The starting design was a 91-residue, three-helix minibinder that laid its first helix across the strands of the target, UPF0237 protein CPE1496, and reached toward the target's C-terminal tail. All structures and binding outcomes here were predicted from modeled complexes, not measured.

Target sequence: MNAVITVVGKDKVGIIHGVSGILNENNVNILNISQTIMDGYFTMIMLTDISNSTKDISSLKEIFKEFSLKNSLDISVQHEDIFNSMHRI

Starting design: SSPAEQERMRVLVVVANAMTYLKMPEKNFRKNIKKVKDPKRKARVKKAMRDFKRDIEEMVAEFLADHSKTKKQAEAALDRIVEKFERDLRA

Modelled complex:
Amino acid sequence: MNAVITVVGKDKVGIIHGVSGILNENNVNILNISQTIMDGYFTMIMLTDISNSTKDISSLKEIFKEFSLKNSLDISVQHEDIFNSMHRI
Amino acid sequence: SSPAEQERMRVLVVVANAMTYLKMPEKNFRKNIKKVKDPKRKARVKKAMRDFKRDIEEMVAEFLADHSKTKKQAEAALDRIVEKFERDLRA
Repeated sequence: MNAVITVVGKDKVGIIHGVSGILNENNVNILNISQTIMDGYFTMIMLTDISNSTKDISSLKEIFKEFSLKNSLDISVQHEDIFNSMHRI
Repeated sequence: SSPAEQERMRVLVVVANAMTYLKMPEKNFRKNIKKVKDPKRKARVKKAMRDFKRDIEEMVAEFLADHSKTKKQAEAALDRIVEKFERDLRA
């Protein structure tokens, strides 16, 4: 079971370290990282494996909400299936 | 960050998620379209994917260009595009 974590901020100083630290503390594995700049903002999209996570996705959303407020970021946590949910035909 | 910058970051998260909708299903679409045998259904599914891609690309361009947009507007736009795509697939 995978989750997509999307991070936007003014710069990347400490963002990767902070997000990765939260994921490590909760036994979440990072599968892929993509980084880009959108409209001058740092953007990071992480595909993660939450199969062995100590927290459910609702709890991870709350943890990242608090982290984002402290660090002037915006963060989204979504099940991977939301992005693939068009039912295979 | 100022309130305006905070709102802009919220919009850009939605924009990034819209772009993720394009990248993640592409492999599954290519595989699954080969299994569709009815030519009319195959044509409708292909058209639905083209329309979805165009709609996402237009939304992304609009929201990157217009800094007055809000998170609520971005979410509504994306929800509308996804809902239309799902409807087109069922048709």

Binder Met9, Leu12 and Val13 gathered around target Val8, while binder Thr20, Tyr21 and Met24 met target Phe83. Binder Arg8 formed a salt bridge with target Asp39, and binder Asn17 hydrogen-bonded to target Thr6 and Ser76. Each trial applied one or more swaps to the best binder so far, called the template.

Trial 1 introduced p.Pro25Ile in the first helix, where proline had grazed target Phe83 and Asn84. The swap pushed predicted binding upward, and the variant became the template. Isoleucine rested against target His87, although salt bridges to target Lys10 and Asp74 were lost. Removing proline, which cannot donate a backbone hydrogen bond, may have eased the helix.

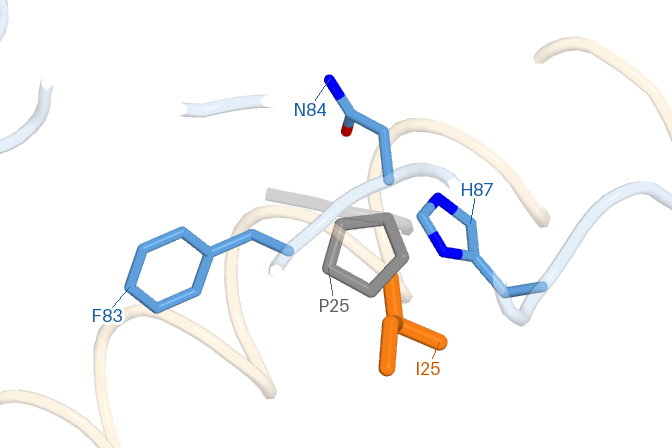
The p.Pro25Ile swap near target Phe83, Asn84 and His87, with the old side chain gray, the new one orange and target residues blue. Throughout, dashed lines are the polar contacts of just the one model drawn; the text follows the consensus of the predictions, so the two can differ.

Trial 2 combined p.Asn32Lys with p.Ala76Glu. Asn32 had brushed target Ile89, while Ala76, in the third helix, had no stable contact. For this variant, predicted affinity held steady. Lysine touched target Met86 and Ile89 and hydrogen-bonded to the Met86 backbone, perhaps too exposed a bond to matter. Glu76 stayed clear of the target.

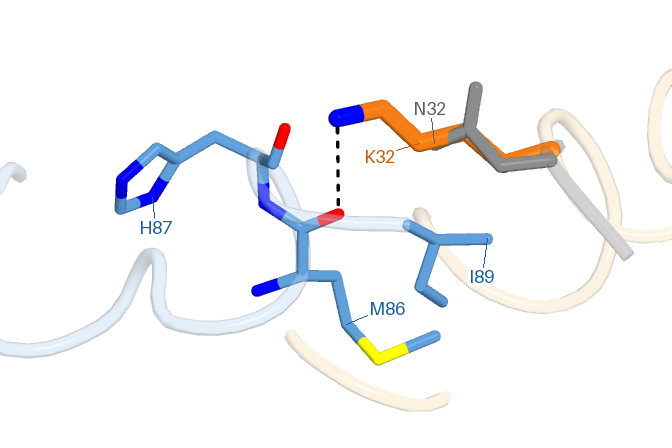
The p.Asn32Lys swap with target Met86, His87 and Ile89.

Trial 3 paired p.Gln6Arg and p.Ala43Lys, at first- and second-helix positions without lasting target contacts. Judged against the template, the modeled hold was neither firmer nor looser. Neither new positive charge found a partner on the target.

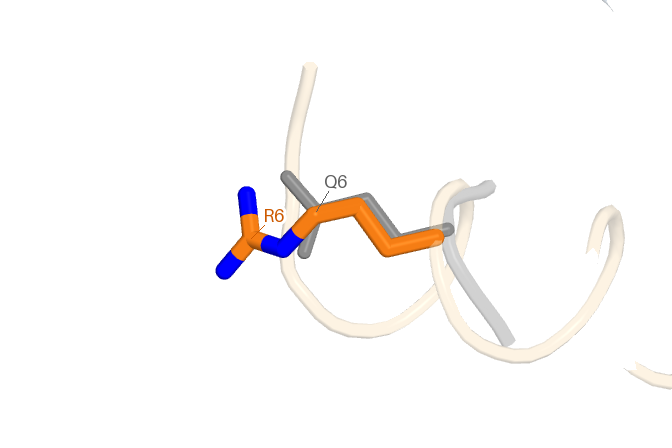
The p.Gln6Arg swap, with no target residue close enough to draw.

Trial 4 tested p.Asn32Lys alone, again replacing a slight contact with target Ile89. For this binder, the swap was predicted to be binding-neutral. Lysine lay against Ile89 without the earlier backbone bond, suggesting that bond was easily given up.

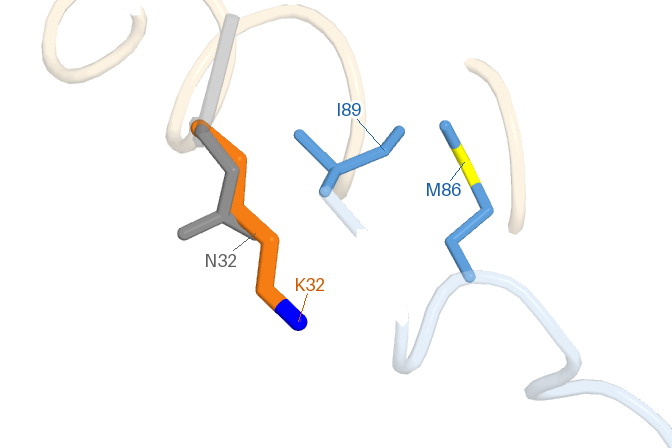
The p.Asn32Lys swap beside target Met86 and Ile89.

Trial 5 made p.Val15Ile, where the first helix leaned on target Met38. Basically, the swap moved predicted binding nowhere. Isoleucine kept the same nonpolar partner, and its extra carbon apparently added little.

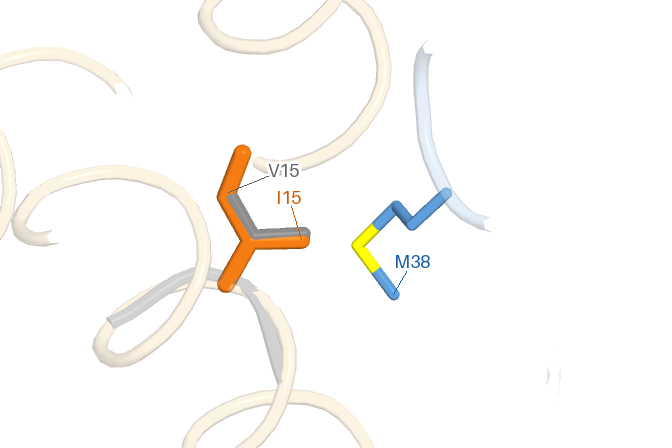
The p.Val15Ile swap beside target Met38.

Trial 6 placed p.Ser1Tyr at the N-terminus, which had only skimmed target Ser72. Predicted affinity declined sharply. Tyrosine pressed against target Lys10 and Ser72, while binder Met9, Leu12 and Val15 lost contact with target Gly9, Asp39 and Met38, respectively. The bulky ring may have shifted the helix, though some of these contacts also lapsed harmlessly in other trials.

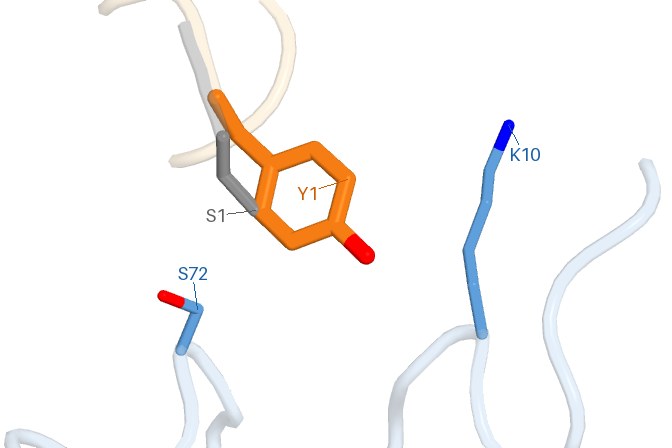
The p.Ser1Tyr swap with target Lys10 and Ser72.

Trial 7 joined p.Asn32Lys to p.Val45Leu in the second helix. Both old residues had touched target Ile89, asparagine only lightly. The modeled grip was no firmer or looser than the template's. Both replacements met Ile89, and lysine again bonded to the target's Met86 backbone. Longer side chains seemed to offer little around this tail residue.

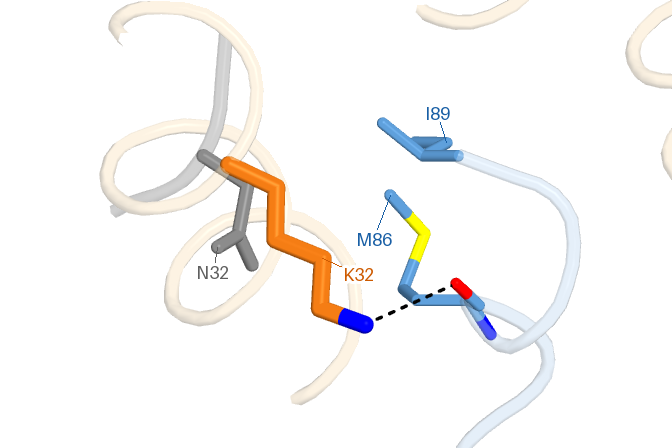
The p.Asn32Lys swap near target Met86 and Ile89.

Trial 8 introduced p.Asn28Gln, replacing a first-helix residue that lay against and hydrogen-bonded to target His87. The swap was binding-neutral in the prediction. The longer amide gave up His87 and settled on target Met86, apparently an even trade.

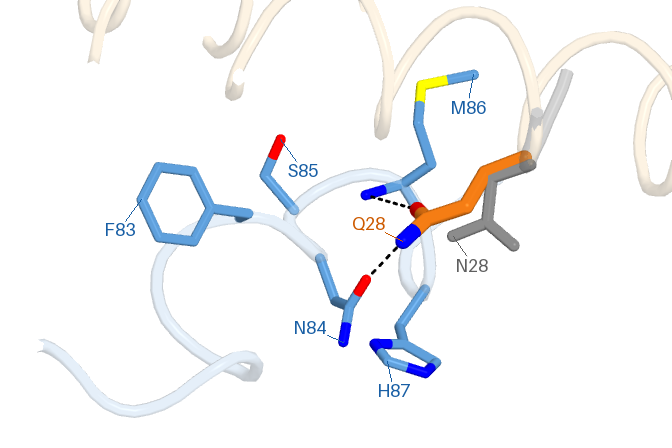
The p.Asn28Gln swap along the target stretch from Phe83 to His87.

Trial 9 combined p.Ile25Asn and p.Glu26Gln. Ile25 had rested on target His87, and Glu26 had no persistent contact. Together they pushed predicted binding upward, and both entered the template. Asn25 hydrogen-bonded to the backbone of target Phe83 and Ser85, and binder Glu86 gained a bond to target Ser85. Gln26 remained out of contact. A short amide plausibly suited the tail's exposed backbone, but neither swap was tested alone.

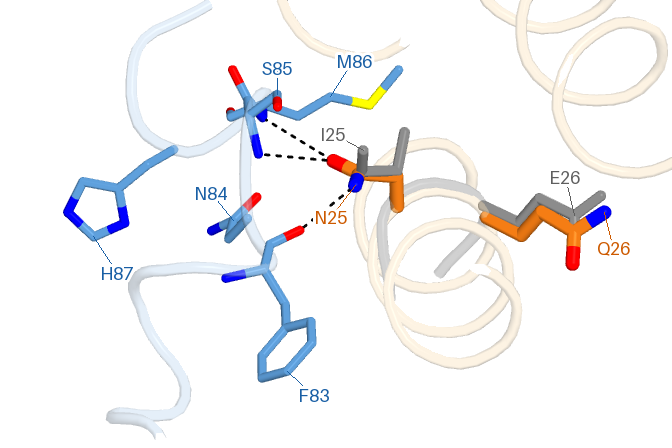
The p.Ile25Asn and p.Glu26Gln swaps with target Phe83 through His87.

Trial 10 made p.Arg10Gln and p.Phe29Met in the first helix, where the old residues touched target Asp74 and Met86, respectively. For this variant, computed affinity held steady. Both contacts survived, suggesting that neither required the positive charge or the aromatic ring.

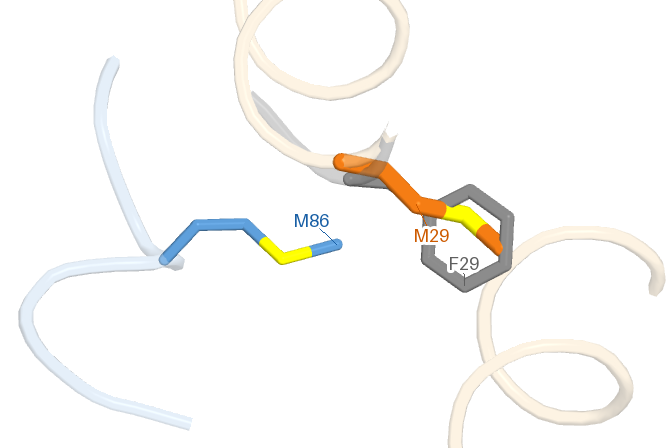
The p.Phe29Met swap beside target Met86.

Trial 11 tested p.Gln6Arg alone, at a position still without a stable contact. Judged against the template, the predicted hold was essentially unchanged. Arginine merely grazed target Leu69 and Ser72, neither of which offered an opposite charge.

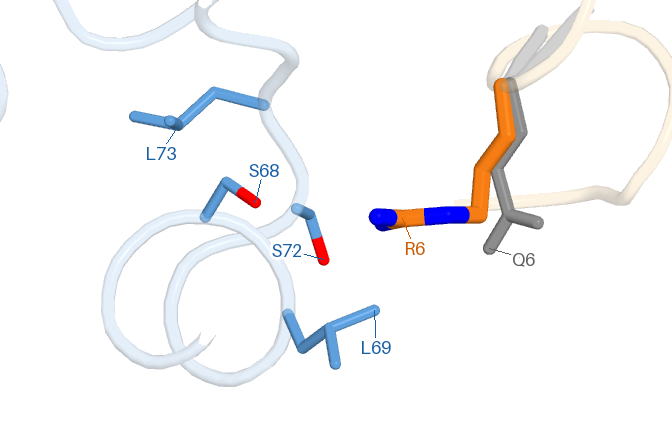
The p.Gln6Arg swap near target Ser68, Leu69, Ser72 and Leu73.

Trial 12 paired p.Asn17Glu with p.Asn25Leu. Asn17 had bonded to target Thr6 and Ser76 and touched target Phe83, while Asn25 had bonded to the tail's backbone. The pair hindered predicted binding. Glu17 kept Ser76 and Phe83 but lost Thr6, and Leu25 exchanged its backbone bonds for contact with target Met86 and His87. Binder Asn28 and Glu86 also lost bonds to the tail. Neither new side chain could donate hydrogen bonds as asparagine had, a likely cost that could not be apportioned between them.

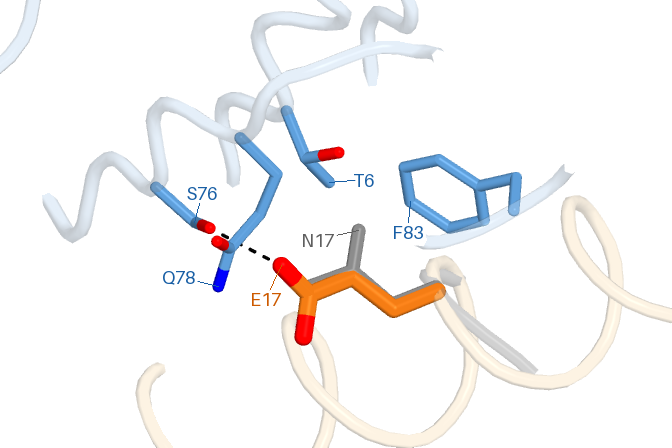
The p.Asn17Glu swap with target Thr6, Ser76, Gln78 and Phe83.

Trial 13 combined p.Val15Glu and p.Asn25Ile. Val15 now only brushed target Met38, and Asn25 held the backbone of target Phe83 and Ser85. Predicted binding was driven steeply downward. The complex could not be modeled reliably, leaving the new contacts unknown. Because Ile25 had been tolerated earlier, a charge beside nonpolar Met38 was the stronger suspect, though losing Asn25 may have contributed.

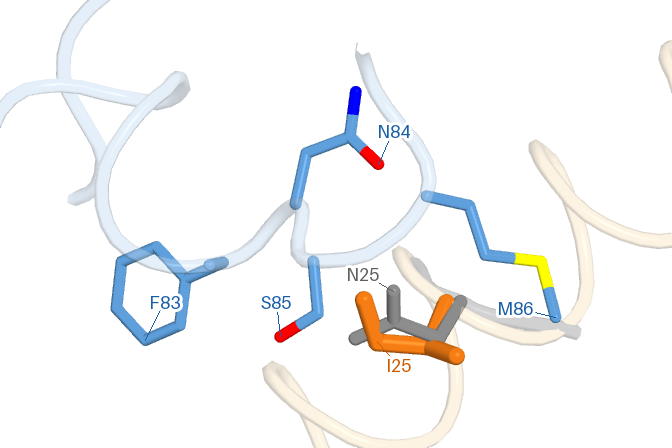
The p.Asn25Ile swap, laid onto the earlier design's pose, with target Phe83 through Met86.

Trial 14 introduced p.Phe52Val at a second-helix position with no lasting target contact. Predicted affinity improved, and the swap joined the template. Valine did not engage the target either. Binder Tyr21 gained a hydrogen bond to target Ser85 and left target Ile82, while binder Ala16 left target Ile45. The smaller side chain may have let the helices resettle, but the contacts did not clearly explain the gain.

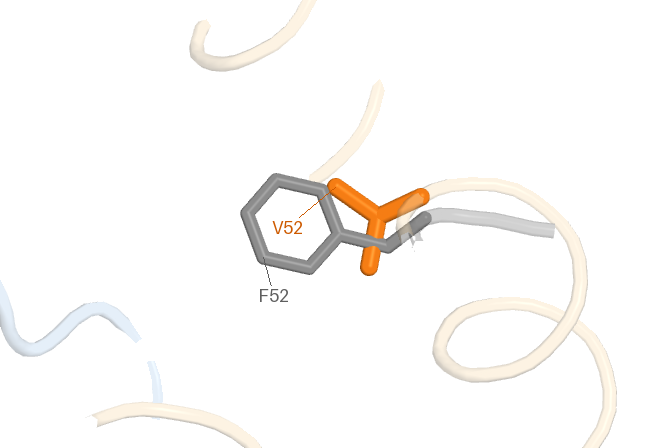
The p.Phe52Val swap, with no target residue near enough to draw.

Trial 15 made p.Leu64Asn, where the second helix touched target Met38. Against the template, the modeled hold was neither tighter nor weaker. Asparagine kept the contact, suggesting that this position did not need a hydrophobic side chain.

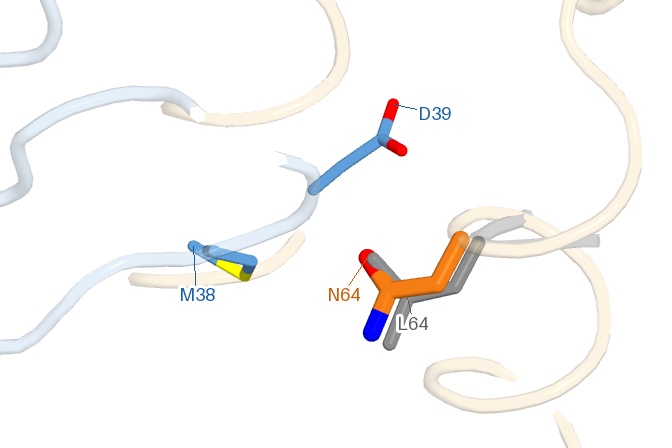
The p.Leu64Asn swap with target Met38 and Asp39.

Trial 16 placed p.Ser1Val where serine had lightly touched target Ser72. For this binder, the swap was expected to be binding-neutral. Valine sat against Ser72, and binder Gln6 bonded to the backbone of target Leu73. The terminus seemed to accommodate valine more readily than the larger tyrosine.

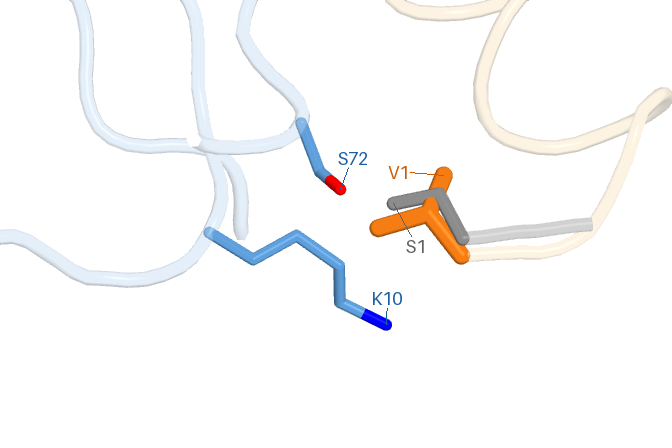
The p.Ser1Val swap near target Lys10 and Ser72.

The best design came from trial 14 and carried p.Pro25Asn, p.Glu26Gln and p.Phe52Val. It was predicted to bind far better than the starting design, with a confidently modeled interface.

Final design: SSPAEQERMRVLVVVANAMTYLKMNQKNFRKNIKKVKDPKRKARVKKAMRDVKRDIEEMVAEFLADHSKTKKQAEAALDRIVEKFERDLRA

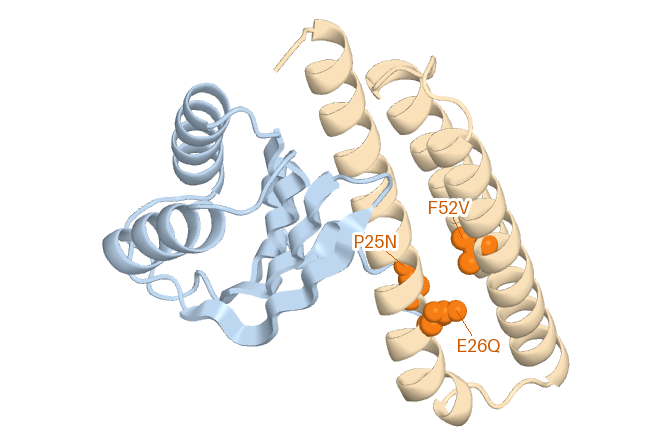
The whole final complex, with the target pale blue, the binder pale orange and side chains differing from the start as orange spheres.

Overall, the predictions favored a helix with nonpolar Met9, Leu12 and Val13 around target Val8, Arg8 opposite target Asp39, and Thr20, Tyr21 and Met24 against target Phe83, although these positions were never varied. They also favored short amides at binder positions 17 and 25, bonding to target Thr6 and Ser76 and to the tail's backbone, subject to the caveat that both asparagines were tested only in paired swaps. Valine or isoleucine suited binder position 15 beside target Met38, and valine outperformed phenylalanine at position 52, away from the interface. Longer side chains around target Ile89 and added peripheral charges brought no predicted gain. The features to avoid were proline at binder position 25, tyrosine at position 1 and, less certainly, glutamate at positions 15 and 17.